A nanobody against a Salmonella aminoglycoside-resistance protein

The nanobody covers a patch of helices and loops on the aminoglycoside-resistance protein of Salmonella enterica I, a surface that mixes hydrophobic and charged side chains. All structures and affinity changes here are computed predictions, unconfirmed by experiment.

The target sequence is: MAQLLKALRYPLDLWQSTADVQGDEYHIVLTLARIWYTLSTGRFTSKDAAADWLLPQLPEEYAATLRAAQREYLGLEQQDWHILLPAVVRFVDFAKAHIPTQFT

The starting nanobody is: QVQLQESGGGLVQPGGSLRLSCAASGSTDDLFAMGWYRQPPGKQREWVATITSDGTILYADSVKGRFAISRDNAKNTVYLQMNDLKPEDTAVYYCNALTVRDESWGQGTQVTVSS

Co-folded model of the target and the binder:
Amino acid sequence: MAQLLKALRYPLDLWQSTADVQGDEYHIVLTLARIWYTLSTGRFTSKDAAADWLLPQLPEEYAATLRAAQREYLGLEQQDWHILLPAVVRFVDFAKAHIPTQFT
Amino acid sequence: QVQLQESGGGLVQPGGSLRLSCAASGSTDDLFAMGWYRQPPGKQREWVATITSDGTILYADSVKGRFAISRDNAKNTVYLQMNDLKPEDTAVYYCNALTVRDESWGQGTQVTVSS
Repeated sequence: MAQLLKALRYPLDLWQSTADVQGDEYHIVLTLARIWYTLSTGRFTSKDAAADWLLPQLPEEYAATLRAAQREYLGLEQQDWHILLPAVVRFVDFAKAHIPTQFT
Repeated sequence: QVQLQESGGGLVQPGGSLRLSCAASGSTDDLFAMGWYRQPPGKQREWVATITSDGTILYADSVKGRFAISRDNAKNTVYLQMNDLKPEDTAVYYCNALTVRDESWGQGTQVTVSS
């Protein structure tokens, strides 16, 4: 579990600036949801199911960003990620502050 | 990109066994986990088992004690040994591979447990 914790949290150190997320916006948002799910539950799930789990727990600003990413991933909607990029950066900062540091 | 090739699905009687295989190829350097999901008829895809690159193994409650995930010496191939199969284990089984930034899915292999 300690080695899994390290592997799950490692990407959080990679995504620090706008340049780190640009071009991979919805993949990064959904990966954060998946990391959050696994650290919170001790289980694995797909990116879209992790988003379903996380959406009711987020303030609406961040829920809107996650919903947009999930809809793009599922092929239900194409998003304009260059317009959404500031919202993605805020989501990343929020997730880094709130994703558990240990398995719960 | 990681490509996944599944095999080993088929038809089996209740109480029987099957072994699924999944080989990963392509950009495998930052894989940290491989695992299995399944989608029963008319239901959502559900997690079954995961093995991490450091050898940690996790199972869904519904398969503990009956299924065993393992990795061979090449470490880019995982297996799912399924024992004591029940009709409710009938599903398309999908291999999944996790990297730091993304996930990859196989095309699925059908497992049918007929009574």

Numbering runs sequentially along each chain, without an antibody scheme. Changes are always in the nanobody, and each design is built on and compared with the current lead, initially the starting sequence.

What does D54L+L58F do in CDR2? Predicted affinity decreases sharply. The original D54 lies against the target's Q3 and L58 against its F44, but the variant cannot be placed reliably, and neither change can be blamed alone.

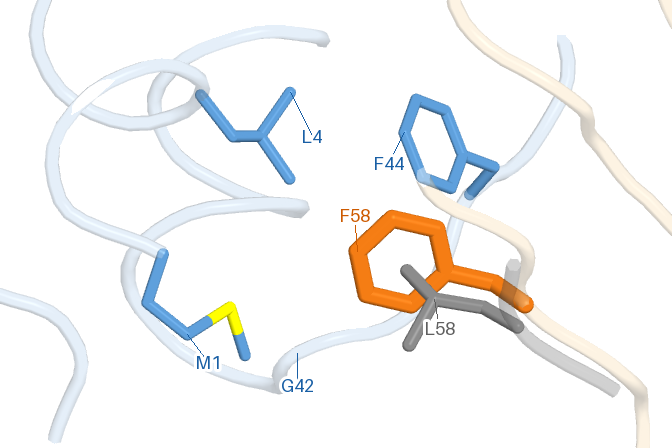
L58F near target M1, L4, G42 and F44, with the old side chain gray, the new one orange and target residues blue. Dashes in these pictures mark polar contacts in a single prediction; the description keeps to bonds found in a majority of the models.

How does L98E in CDR3 fare? Predicted affinity holds steady. Leucine touches the target's R34 and F44, whereas glutamate leaves F44 and forms a salt bridge with R34. The charge pair may simply offset the lost hydrophobic contact, and the lead stands.

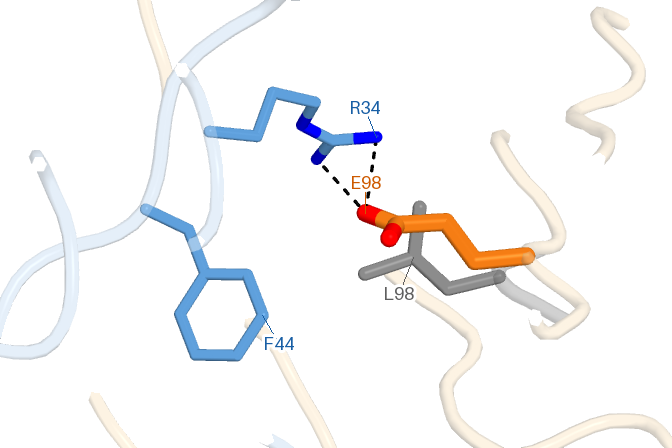
L98E with target R34 and F44.

What about L98E+E103D, both in CDR3? Predicted affinity increases greatly, making this the current lead. E98 again pairs with the target's R34. The shorter D103 keeps glutamate's contact with target K47 and hydrogen bond to Y73, and now also nestles against Y73. Elsewhere, nanobody F32 reaches target F44, T56 meets L4, and the V100 backbone hydrogen-bonds to T31. Since L98E alone is neutral, E103D makes the difference, at least alongside E98, perhaps by seating the loop better.

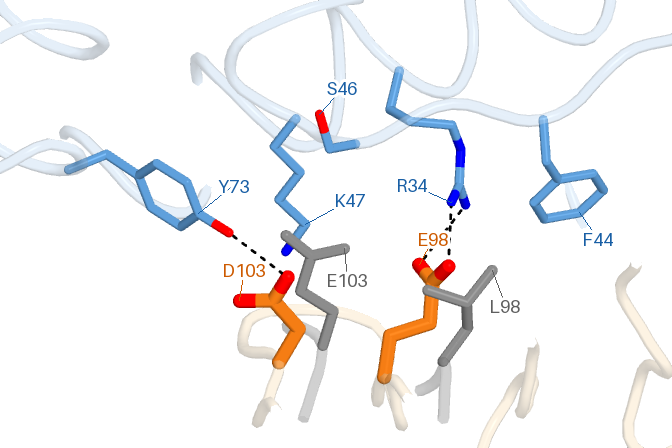
L98E+E103D among target R34, F44, S46, K47 and Y73.

Where does D54Q+E98M take the new lead? Predicted affinity decreases steeply. Glutamine gives up D54's hydrogen bond to the backbone of target L4 and only grazes Q3. Methionine touches the target's R34 and F44 but cannot form a salt bridge. Nanobody D103 takes over that pairing with R34 and sits less closely against Y73. Either change could be responsible.

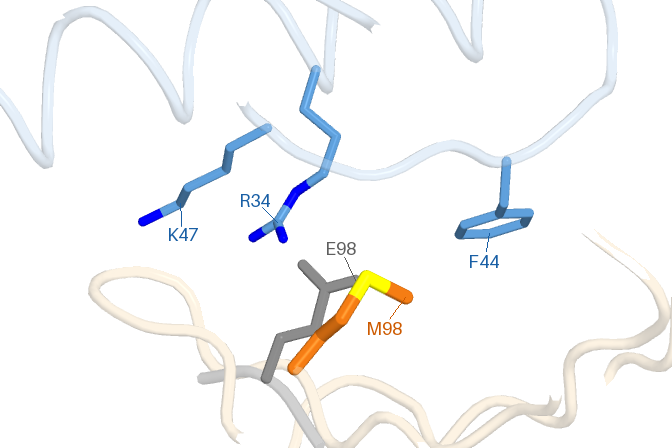
E98M beside target R34, F44 and K47.

What follows from T52H+V100A? There is a large decrease in predicted affinity, and no dependable pose. In the lead, T52 of CDR2 rests on target L4, while V100 of CDR3 lies against P11 and W15. Histidine may crowd the first site, or alanine may underfill the second.

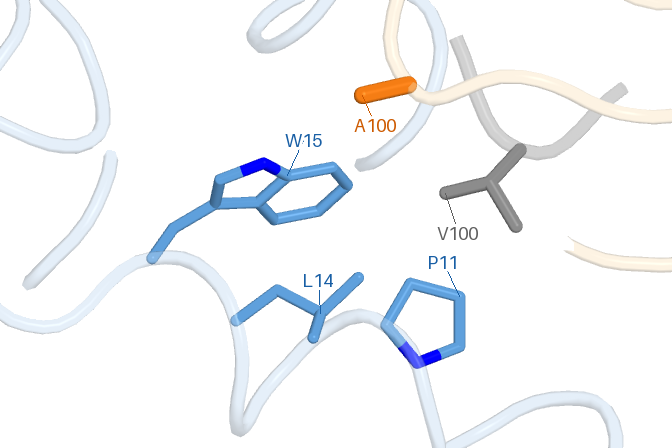
V100A near target P11, L14 and W15.

How does L58V compare on its own? Predicted affinity decreases substantially. Valine still touches the target's F44, but in the nanobody framework Y37 loses target T45, including a backbone hydrogen bond, and W47 loses R43. New contacts from F32 to target L4 and D103 to K47 do not compensate. A short, branched side chain may cover F44 less well.

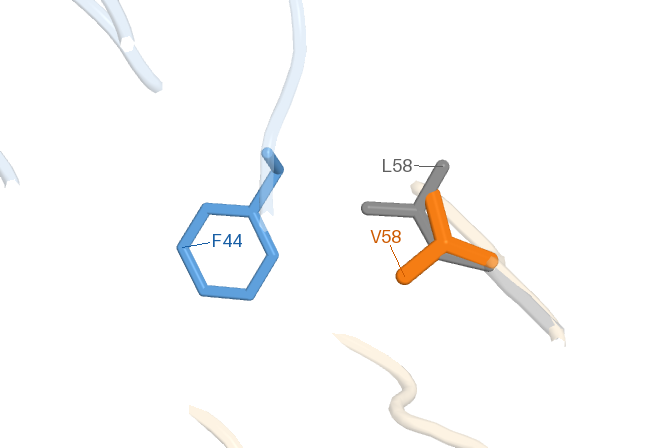
L58V at target F44, with the old binder superimposed on the new pose.

What happens with F32Y+E98D? Predicted affinity decreases by a wide margin. In CDR1, tyrosine keeps phenylalanine's contacts with target A7 and L8, trades F44 for Y10 and P11, and hydrogen-bonds to the L8 backbone. D98 forms salt bridges with both R34 and K47 of the target. This richer set of contacts does not explain the result.

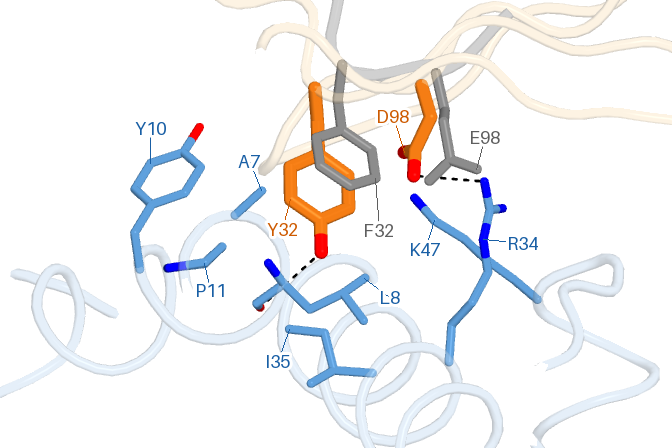
F32Y+E98D among target A7, L8, Y10, P11, R34, I35 and K47.

What is the effect of T50V+D54H in CDR2? Predicted affinity is essentially unchanged, so the lead stays. Valine, similar in shape to threonine, keeps the contact with target F44. Histidine loses the hydrogen bond to the target's L4 backbone and merely brushes Q3 and A7. Either that bond is dispensable here or the new side chains make up for it.

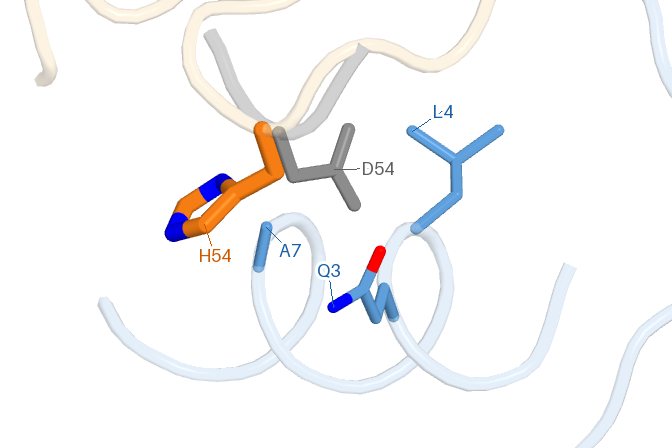
D54H near target Q3, L4 and A7.

What does D103T do by itself? Predicted affinity decreases heavily, and the binding position becomes uncertain. Aspartate sits against the target's K47 and hydrogen-bonds to Y73. Threonine is uncharged and branched, so a short acidic side chain probably suits this spot beside a lysine better.

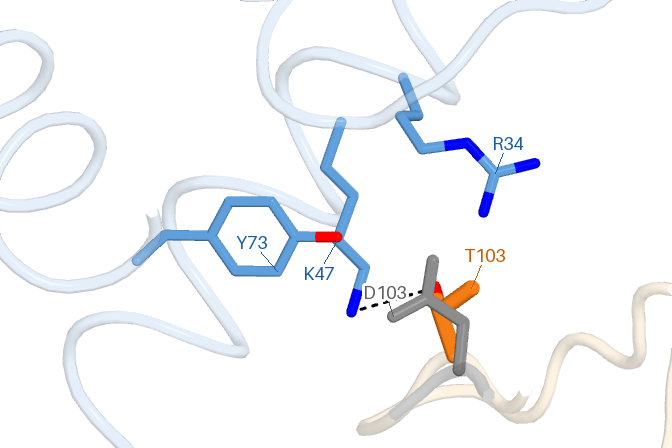
D103T with target R34, K47 and Y73.

How does D54W+V100R turn out? The decrease in predicted affinity is large, with no trustworthy pose. Bulky tryptophan replaces a small hydrogen-bonding residue at target L4, and long, charged arginine replaces a compact hydrophobic one at P11 and W15. Either could be a poor fit.

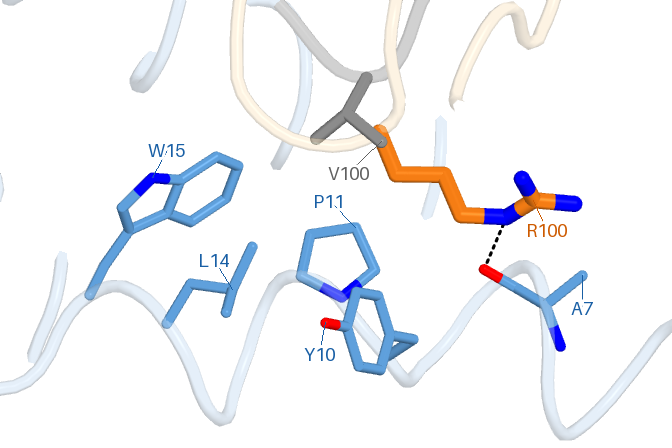
V100R near target A7, Y10, P11, L14 and W15.

What comes of L58Y? Predicted affinity stays level, and the lead is retained. Tyrosine keeps leucine's contact with target F44 and adds R43. Nanobody D54 settles against target L4 and D103 forms a salt bridge with K47, while F32 loses F44 and Y37 loses T45. These shifts seem to balance.

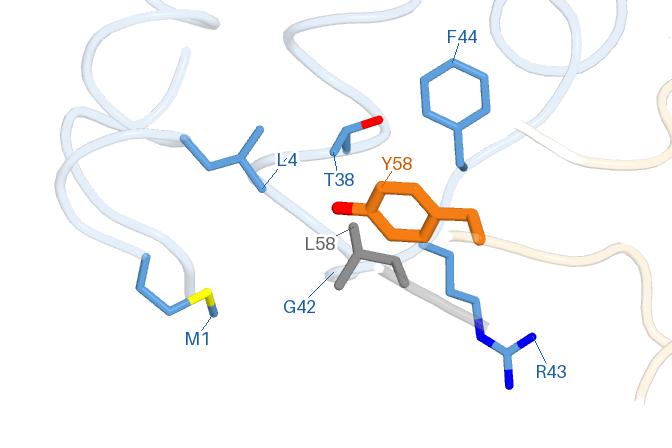
L58Y among target M1, L4, T38, G42, R43 and F44.

What about F32A+D54S? Predicted affinity decreases dramatically. Alanine makes no lasting contact where phenylalanine meets the target's A7, L8 and F44. Serine loses the bond to the L4 backbone and only skims Q3. Uncovering that hydrophobic patch is a plausible cost, though the two effects cannot be separated.

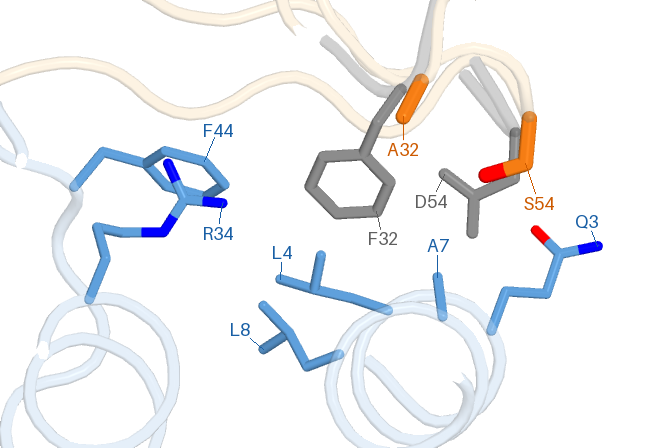
F32A+D54S with target Q3, L4, A7, L8, R34 and F44.

How does L58F fare alone? Predicted affinity increases, and this becomes the current lead. Where leucine touches only target F44, phenylalanine spans L4, R43 and F44. The surrounding gains and losses match those of L58Y, and nanobody R101 also hydrogen-bonds to the backbone of target D20. Tyrosine makes no comparable contact with L4, so a ring without a hydroxyl may fit this hydrophobic site better. The result also casts suspicion on D54L in the first design, although the background differs.

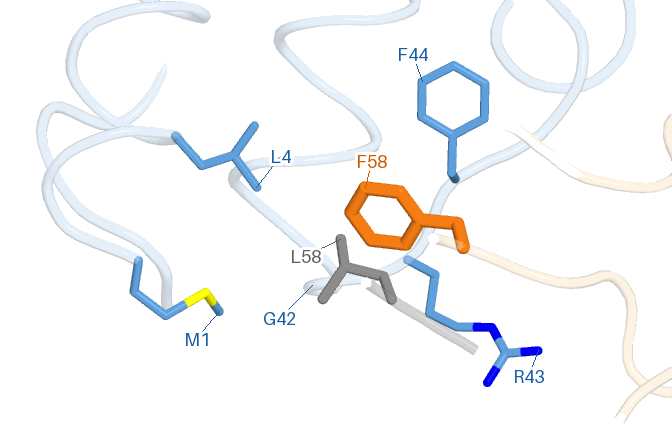
L58F beside target M1, L4, G42, R43 and F44.

What does D54F+E98K do to this lead? Predicted affinity decreases severely, and no reliable placement emerges. Phenylalanine cannot make D54's side-chain hydrogen bond to target L4. Lysine puts a positive charge where E98 pairs with the target's R34, so repulsion may contribute.

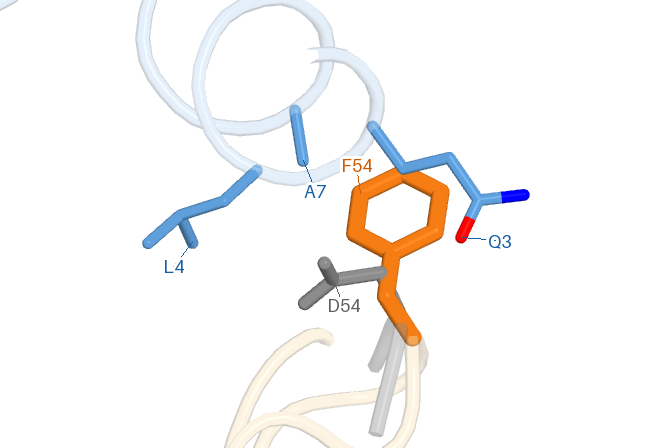
D54F near target Q3, L4 and A7, with the variant overlaid on the earlier design's pose.

Where does D54G+R101M land? Predicted affinity decreases. Glycine loses D54's hold on target Q3 and L4, and nanobody T52 also leaves L4. In CDR3, methionine gives up arginine's salt bridge to target D24 and hydrogen bond to the D20 backbone. It lies against W15, D24 and I28 instead, with a backbone hydrogen bond to H27. The cost could arise in either loop.

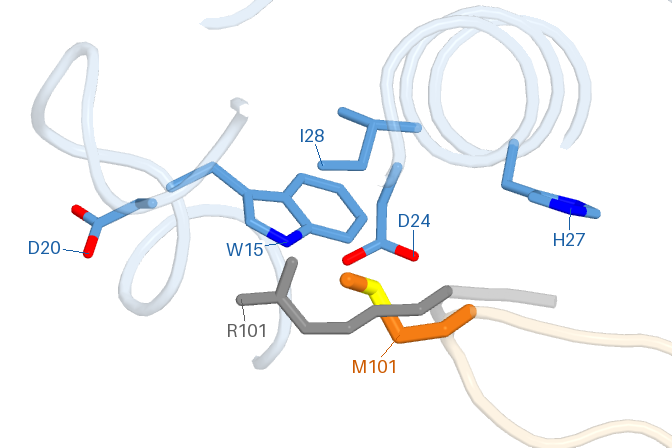
R101M among target W15, D20, D24, H27 and I28.

What does D54N do alone? Predicted affinity decreases here too. Asparagine is nearly aspartate's size, yet it loses the backbone hydrogen bond to target L4 and only lightly touches Q3 and L4, while nanobody T52 again loses L4. Aspartate may be the better hydrogen-bond acceptor near the start of this helix, although the neutral T50V+D54H result shows it is not always required.

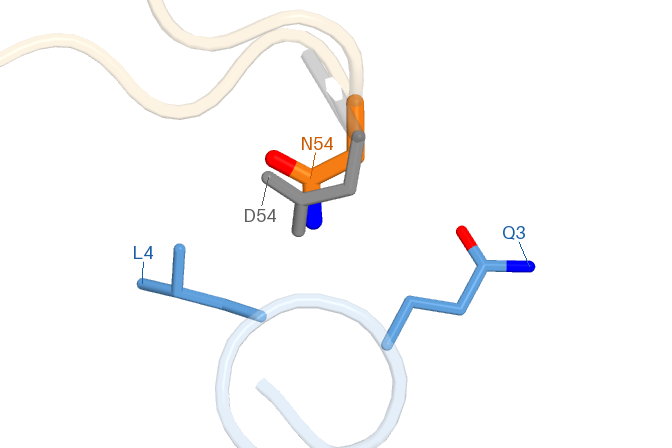
D54N with target Q3 and L4.

The best design overall carries L58F+L98E+E103D, with a confidently modelled interface and a large increase in predicted affinity over the start.

Its sequence is: QVQLQESGGGLVQPGGSLRLSCAASGSTDDLFAMGWYRQPPGKQREWVATITSDGTIFYADSVKGRFAISRDNAKNTVYLQMNDLKPEDTAVYYCNAETVRDDSWGQGTQVTVSS

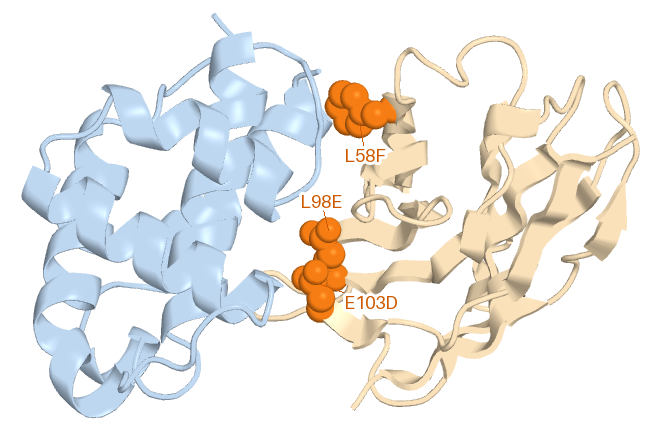
The final complex, with the target pale blue, the nanobody pale orange and the side chains that differ from the start as orange spheres.

Against this target, the predictions favor hydrophobic cover bordered by well-placed charges. At nanobody position 58, phenylalanine across target L4, R43 and F44 does better than leucine or tyrosine, and far better than valine. Position 103 favors aspartate beside target K47 and Y73, paired with glutamate at 98 facing R34. Aspartate is the safest choice at 54, by the target's L4 backbone.

The predictions also support keeping nanobody F32 on target A7 and L8, T52 on L4, V100 on P11 and W15, and R101 at D24, although these are changed only in pairs. They argue against valine at 58, threonine at 103 and asparagine at 54, and more tentatively against large hydrophobic residues at 54 or a positive charge facing the target's R34. Extra contacts alone do not guarantee higher predicted affinity.